Q: The target is a SinR family protein from Tistrella, possibly a single domain of it: MAVYLVTYELRAEGQSYDRLHKALASVAHAHALEDAWLIDLEASAEMVRGWLAQYMDDELDRLMVVEVKGDLAALNLGRGAEAWLQKRV

The starting design is a 64-residue minibinder: SFLEELAEKMSSAEFRRYFEIVKGLFERTLARMRAQGASENAIAQEEALRDAFVKVMKRLIAQQ

Folding the sequences together gives this model.
């Protein structure tokens, strides 16, 4: 199991990133910032990127996946996200 | 394109594990959607995405 910070810029015109959000919500998660989620799953960062890219425009959207290892500081995260992190990191 | 690049970058074993993990994540998403009463249209869209992924992955694995 590893904890990842997933952050993105969604740039494709139109909308319907609901599928991306539902996919992120299907694993252990906290929606920490508007465009940033914390997730916990048994996969590499490369596999996480490959999974989430299936929901995204491969020309216009941007995605970064970073493993959270411990040295982290936060201010006013989304409700529950700090407690969620404390249980895992 | 992206999946083809990944097939070139990963070993055969890593690529098959990637396939298993991501296919499982699609099924997990579908299970949650069904449990939450998602619309037929939303479920069909997710199934189509999964099926397209599976089709491309099976083709790339067979080319190894």
């Amino acid at each position: 199991m590893a904890v990842y910070l997933v952050t993105y810029e969604l740039r494709a015109e139109g909308q319907s990133y609901d599928r991306l959000h539902k996919a992120l919500a299907s694993v252990a998660h906290a929606h920490a910032l508007e465009d940033a989620w914390l997730i916990d799953l048994e996969a590499s960062a490369e596999m996480v990127r490959g999974w989430l890219a299936q929901y995204m425009d491969d020309e216009l959207d941007r995605l970064m996946v970073v493993e959270v290892k411990g040295d982290l500081a936060a201010l006013n995260l989304g409700r529950g996200a700090e407690a969620w992190l404390q249980k895992r990191v | 394109s992206f999946l083809e690049e990944l097939a070139e970058k990963m070993s055969s074993a890593e690529f098959r594990r990637y396939f298993e993990i991501v296919k499982g994540l699609f099924e997990r998403t579908l299970a949650r959607m069904r449990a939450q009463g998602a619309s037929e249209n939303a479920i069909a869209q997710e199934e189509a995405l999964r099926d397209a992924f599976v089709k491309v992955m099976k083709r790339l694995i067979a080319q190894q």

How does it sit on the target?

A: The predictions give it no reliable placement. All structures and binding effects discussed here are computed, and none is an experimental measurement.

Q: Binder R32, in helix 2, has no dependable contacts to begin with. Evaluate R32L: is it predicted to be a better binder, a worse one, or equivalent?

A: A far better one, so it becomes the baseline, the design that a new variant is built on and compared with. The binder now has a defined position, with L32 against target K22, A25 and S26. Leucine probably suits this helical surface, where arginine would bring a positive charge near the lysine.

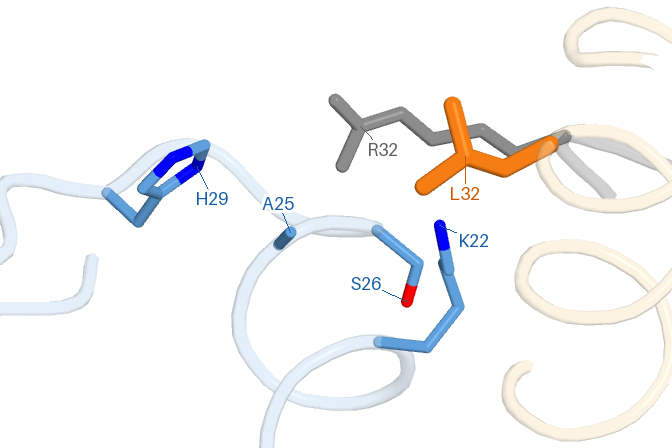
R32L beside target K22, A25, S26 and H29, with the old side chain gray, the new one orange and target residues blue. Only one of the repeated predictions is pictured each time, with dashes for its possible hydrogen bonds; the text counts only contacts that most of the models share.

Q: Binder F2 rests on target R49, G50 and A53, and Q36 hydrogen-bonds to target K22. Does the F2Y, Q36D variant lose or gain predicted affinity?

A: Neither, so the baseline stays. Y2 keeps target G50 and A53 and hydrogen-bonds to the G50 backbone, D36 forms a salt bridge with target K22, and binder R17 reaches target M47. These contacts may only replace the old ones at similar value.

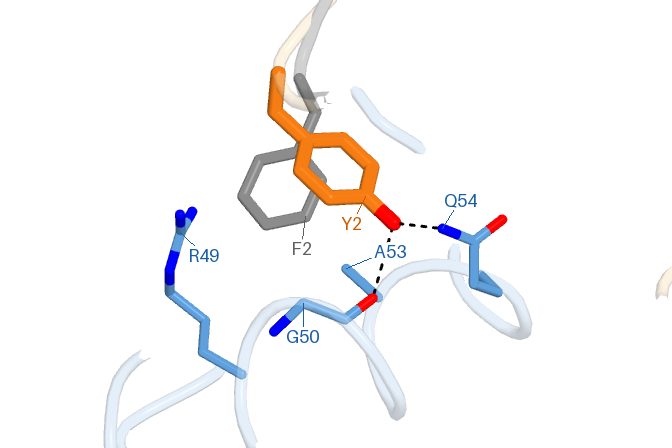
F2Y beside target R49, G50, A53 and Q54.

Q: The binder's loop residue M10 touches target E46. Y18 lies over target M47 and G50, hydrogen-bonding to the G50 backbone. Would M10K with Y18L be a gain or a loss for binding?

A: A large predicted loss, leaving no reliable pose. Leucine lacks both the hydroxyl and the flat ring that can lie close against a glycine, though M10K may share the blame.

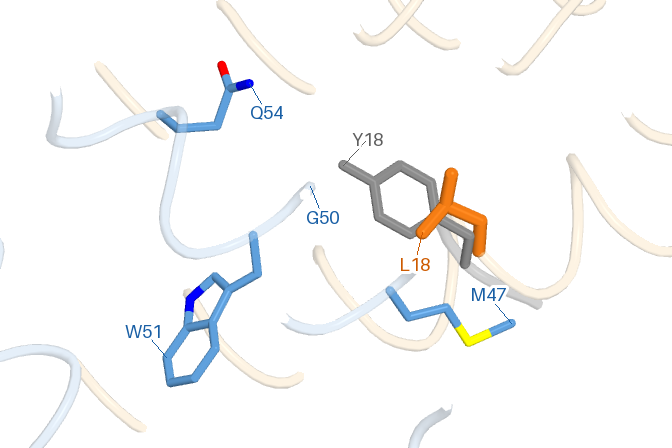
Y18L beside target M47, G50, W51 and Q54.

Q: Binder I21, in helix 2, sits against target A43. Evaluate I21R: better, worse or equivalent?

A: Far worse in the predictions, and the binder's placement becomes uncertain. A long, charged side chain is probably a poor match for this small nonpolar spot.

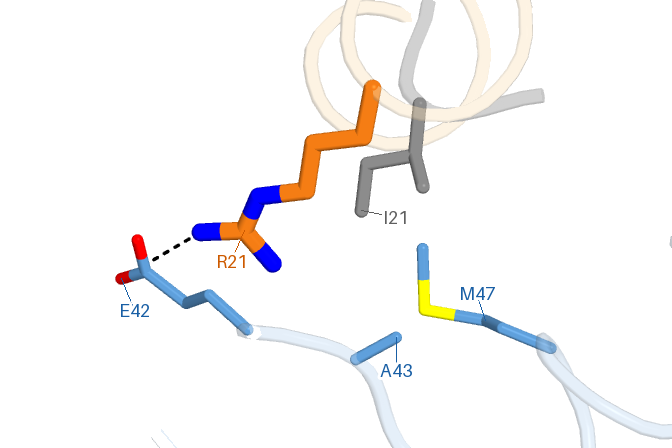
I21R beside target E42, A43 and M47.

Q: Binder F26 contacts target Q54 and Y55, and F53, in helix 3, also meets Q54. Does the F26A, F53R variant lose or gain affinity?

A: It is predicted to lose a great deal. A26 has no lasting contact, while R53 hydrogen-bonds to target Q54. Binder E46 gains a salt bridge to target R19, but F2 leaves target A53 and Y18 leaves target G50. Removing both rings may shift the binder.

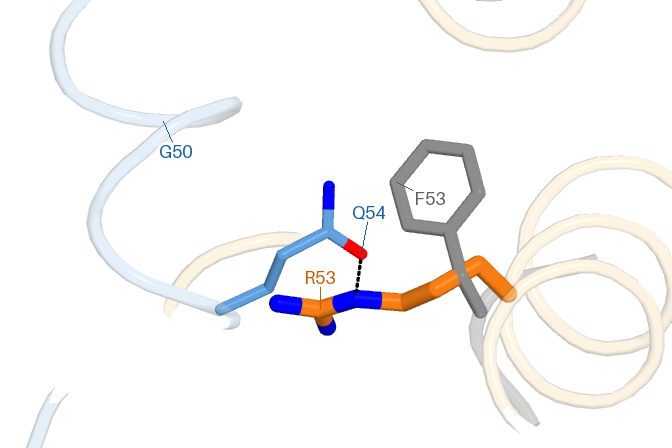
F53R beside target G50 and Q54.

Q: Binder L25 nestles against target L41 and W51. R28 touches target V27 and hydrogen-bonds to the backbone of target S26. Would L25V with R28H be a gain or a loss?

A: A large computed loss, with no settled pose. Both replacements are shorter and may fail to reach their partners, but their effects cannot be separated.

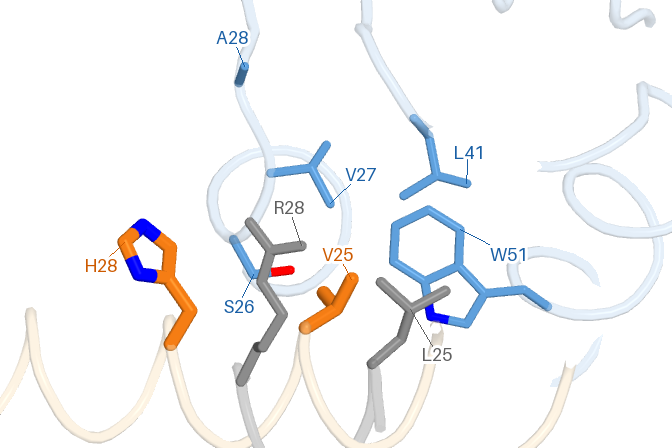
L25V and R28H beside target S26, V27, L41 and W51.

Q: Binder Y18 covers target M47 and G50, and F53 meets target Q54. How does Y18Q with F53P rate: better, worse or equivalent?

A: Far worse, as modelled. Q18 keeps only target M47, and P53 makes no steady contact. Packing shifts toward target M47 and E42, while contacts with target A53, W51 and S26 are lost. Losing the tyrosine could be responsible, as could a proline disturbing helix 3.

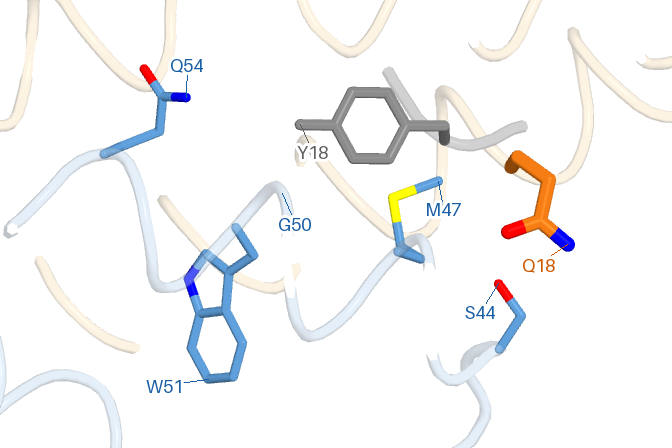
Y18Q beside target M47, G50, W51 and Q54.

Q: In helix 1, binder E5 grazes target R49. K9 forms a salt bridge with target E46 but lies near the like charge of R49. Does the E5Q, K9R variant lose or gain affinity?

A: It loses predicted affinity. R9 keeps the bridge, but Q5 has no steady partner. Binder I21 picks up target M47, while F2 loses target A53 and Y18 loses target G50. Removing the acid may leave the neighboring positive charges less well balanced.

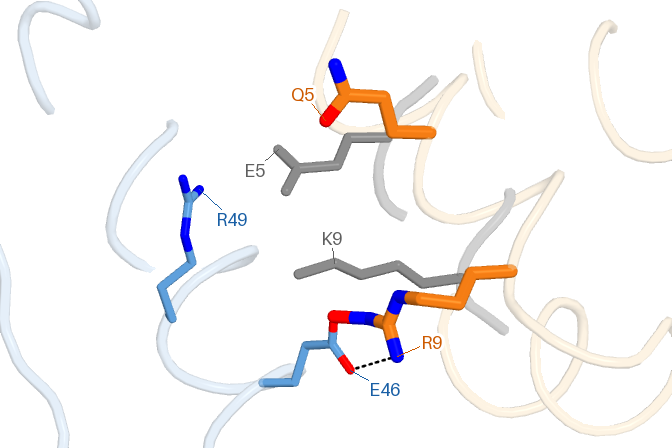
E5Q and K9R beside target E46 and R49.

Q: Binder L49 leans on target Q54 and Y55, with F53 one turn along, also on Q54. Would L49V with F53L be a gain or a loss?

A: A large predicted loss. L53 still meets target Q54 and binder E46 pairs with target R19, but V49 only brushes R19. The lost leucine packing is a plausible cause, although L49V is not isolated.

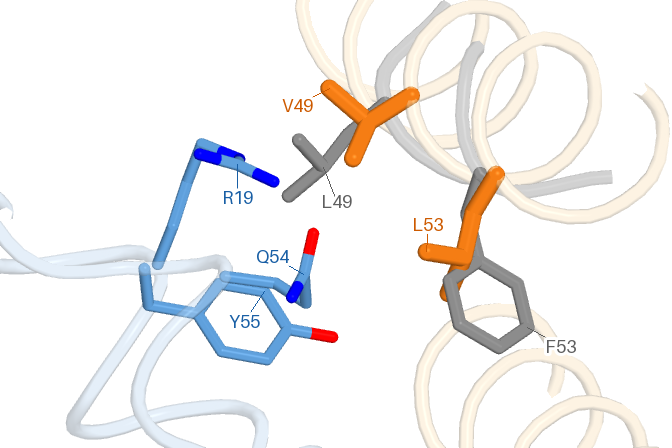
L49V and F53L beside target R19, Q54 and Y55.

Q: Take binder L25 alone, against target L41 and W51. Evaluate L25K: better, worse or equivalent?

A: Far worse by prediction, with no trustworthy placement. Burying a charge against leucine and tryptophan is probably too costly.

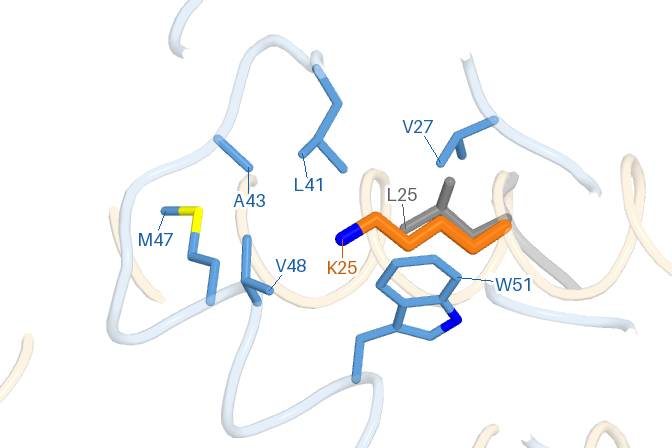
L25K, laid onto the earlier design's pose, beside target V27, L41, V48 and W51.

Q: Binder F26 lays its ring against target Q54 and Y55. Does F26D lose or gain affinity?

A: It is expected to lose affinity. D26 hydrogen-bonds to both residues, and binder R17 and I21 reach target M47, but F53 loses target Q54. The polar bonds apparently do not make up for the ring's packing.

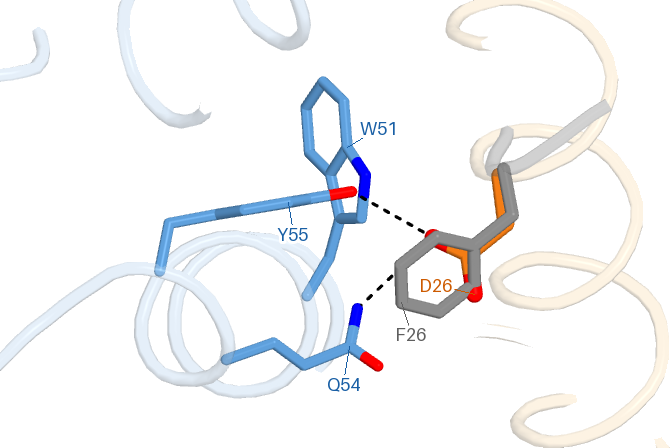
F26D beside target W51, Q54 and Y55.

Q: Would F26S, replacing the same ring on target Q54 and Y55, be a gain or a loss?

A: A predicted loss. The serine holds no steady contact. Binder E46 bridges to target R19, but F2 and Y18 come away from target A53 and G50. Like alanine and aspartate, serine seems too small to fill the ring's place.

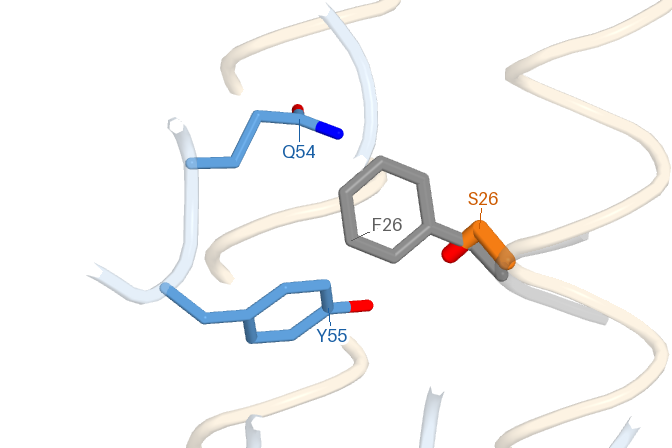
F26S beside target Q54 and Y55.

Q: Binder M33 touches target K22, and F53 touches target Q54. Evaluate M33Y with F53E: better, worse or equivalent?

A: About equivalent in the predictions, so the baseline still carries only R32L. Both new residues keep those partners. Binder E46 bridges to target R19, while some packing against target W51, Y55 and A23 disappears. Position 53 appears not to need a ring, unless the two mutations offset each other.

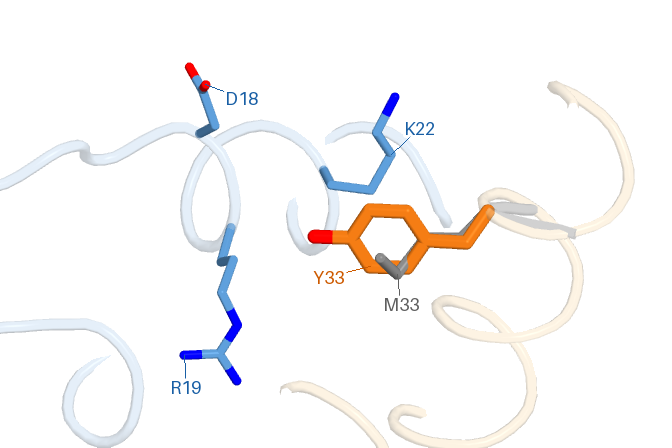
M33Y beside target D18, R19 and K22.

Q: Binder L3 only skims target Q54, and A42, in helix 3, has no steady target contact. Does the L3Q, A42S variant lose or gain affinity?

A: It gains a great deal of predicted affinity and becomes the baseline. Q3 lightly brushes target G50 and Q54, and S42 stays out of steady contact. The contacts do not explain this result.

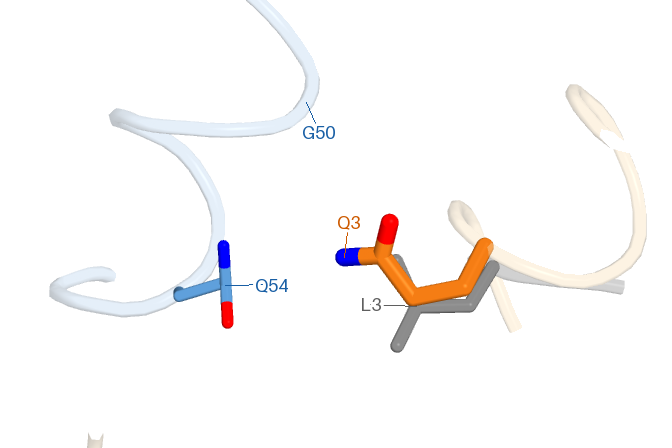
L3Q beside target G50 and Q54.

Q: In this baseline, binder M10 touches target M47, and binder E46 lies against target Y55 and hydrogen-bonds to it. Would M10V with E46F be a gain or a loss?

A: A large modelled loss, and the pose becomes unreliable. Phenylalanine cannot make that hydrogen bond, and valine has less reach than methionine. Either could matter.

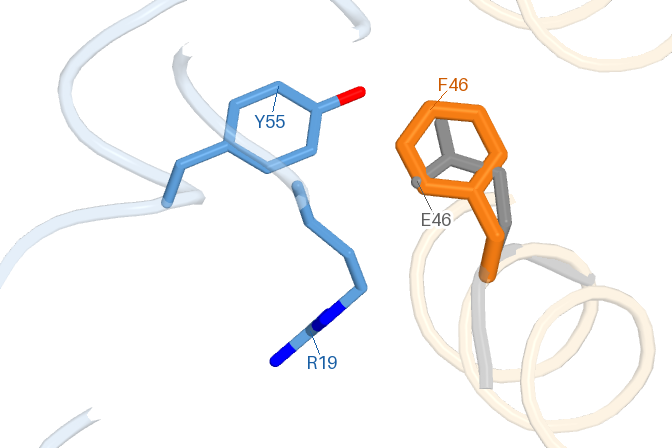
Binder E46F, laid onto the earlier design's pose, beside target R19 and Y55.

Q: Binder F2 now rests on target R49, and Q36 hydrogen-bonds to target K22. Evaluate F2N with Q36E: better, worse or equivalent?

A: Predicted to be better, and both mutations join the baseline. N2 hydrogen-bonds to the backbone of target G50, and E36 forms a salt bridge with target K22. Binder E46 also bridges to target R19, though M10 loses target M47 and F26 loses target Y55. The polar contacts may help, but F2Y with Q36D makes similar ones without benefit, so side-chain size and reach probably matter too.

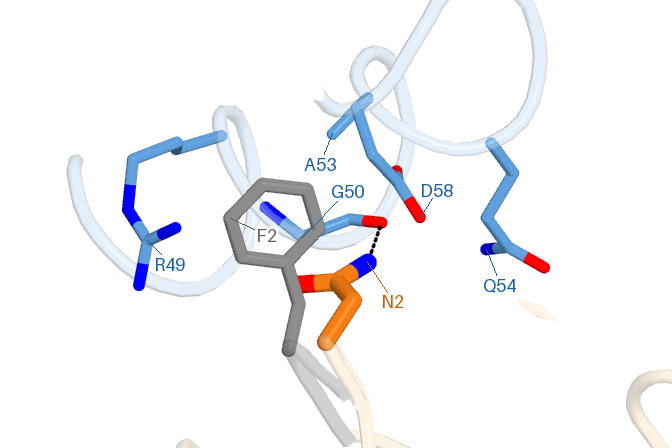
F2N beside target R49, G50, A53 and Q54.

Q: Binder L32 contacts target K22, A25 and S26. Binder E46 bridges to target R19 and holds target Y55 by packing and a hydrogen bond. Does the L32I, E46I variant lose or gain affinity?

A: It loses heavily in the predictions. I32 keeps only target S26, and I46 merely lies against target R19. Small gains elsewhere, including a hydrogen bond from N2 to target R49, come with lost packing on target K22, A23 and Q54. Isoleucine's branching near the backbone may fit poorly at 32, and losing the acid at 46 may add to the cost.

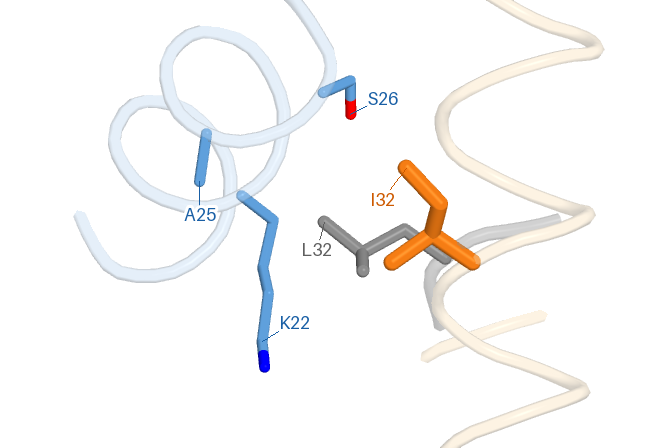
L32I beside target K22, A25 and S26.

Q: Binder N2 bonds to the backbone of target G50, and I21 sits on target A43. Would N2S with I21L be a gain or a loss?

A: Neither, by prediction, so the baseline stays. S2 just grazes target R49, while L21 touches target A43 and M47. Binder M33 reaches target R19, and R17 loses its salt bridge with target E42. Leucine preserves the nonpolar character that arginine lacks at 21, and its extra packing may offset the lost bonds.

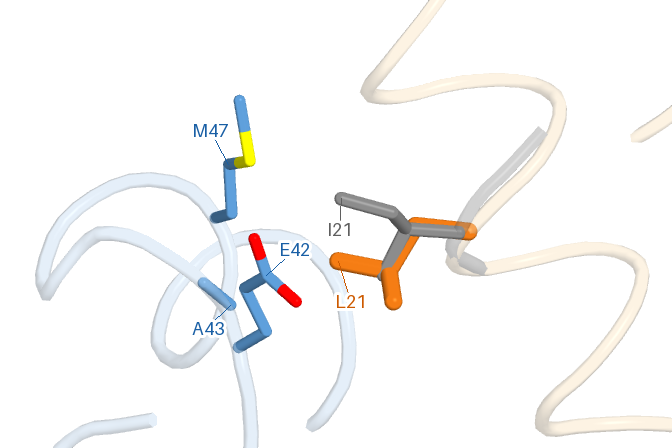
I21L beside target E42, A43 and M47.

Q: Which design ranks best overall?

A: The one carrying F2N, L3Q, R32L, Q36E and A42S. It ranks far above the start, with a confidently predicted interface. Its sequence is: SNQEELAEKMSSAEFRRYFEIVKGLFERTLALMRAEGASENSIAQEEALRDAFVKVMKRLIAQQ

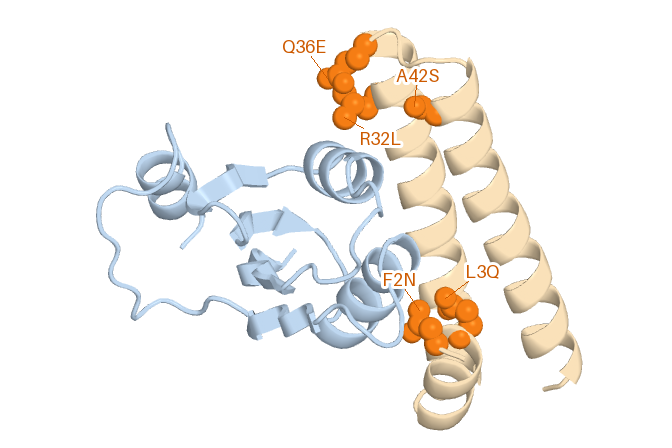
The whole final complex, with the target pale blue, the binder pale orange and side chains that differ from the start as orange spheres.

Q: What does this target want from a binder?

A: The predictions favor a largely nonpolar face on helix 2: I21 on target A43, L25 on target L41 and W51, the F26 ring on target Q54, and L32 on target K22, A25 and S26. Single mutations support each of these. Paired mutations suggest, less firmly, keeping Y18 over target M47 and G50, and L49 against target Q54 and Y55.

Around that face, they favor acids at binder positions 36 and 46, facing target K22 and R19, and polar residues at 2, 3 and 42, though none of these changes is isolated. Positions 33 and 53 appear more tolerant. The predictions argue against positive charge at 21, 25 or 32, against small side chains at 26, and against trading central packing for hydrogen bonds.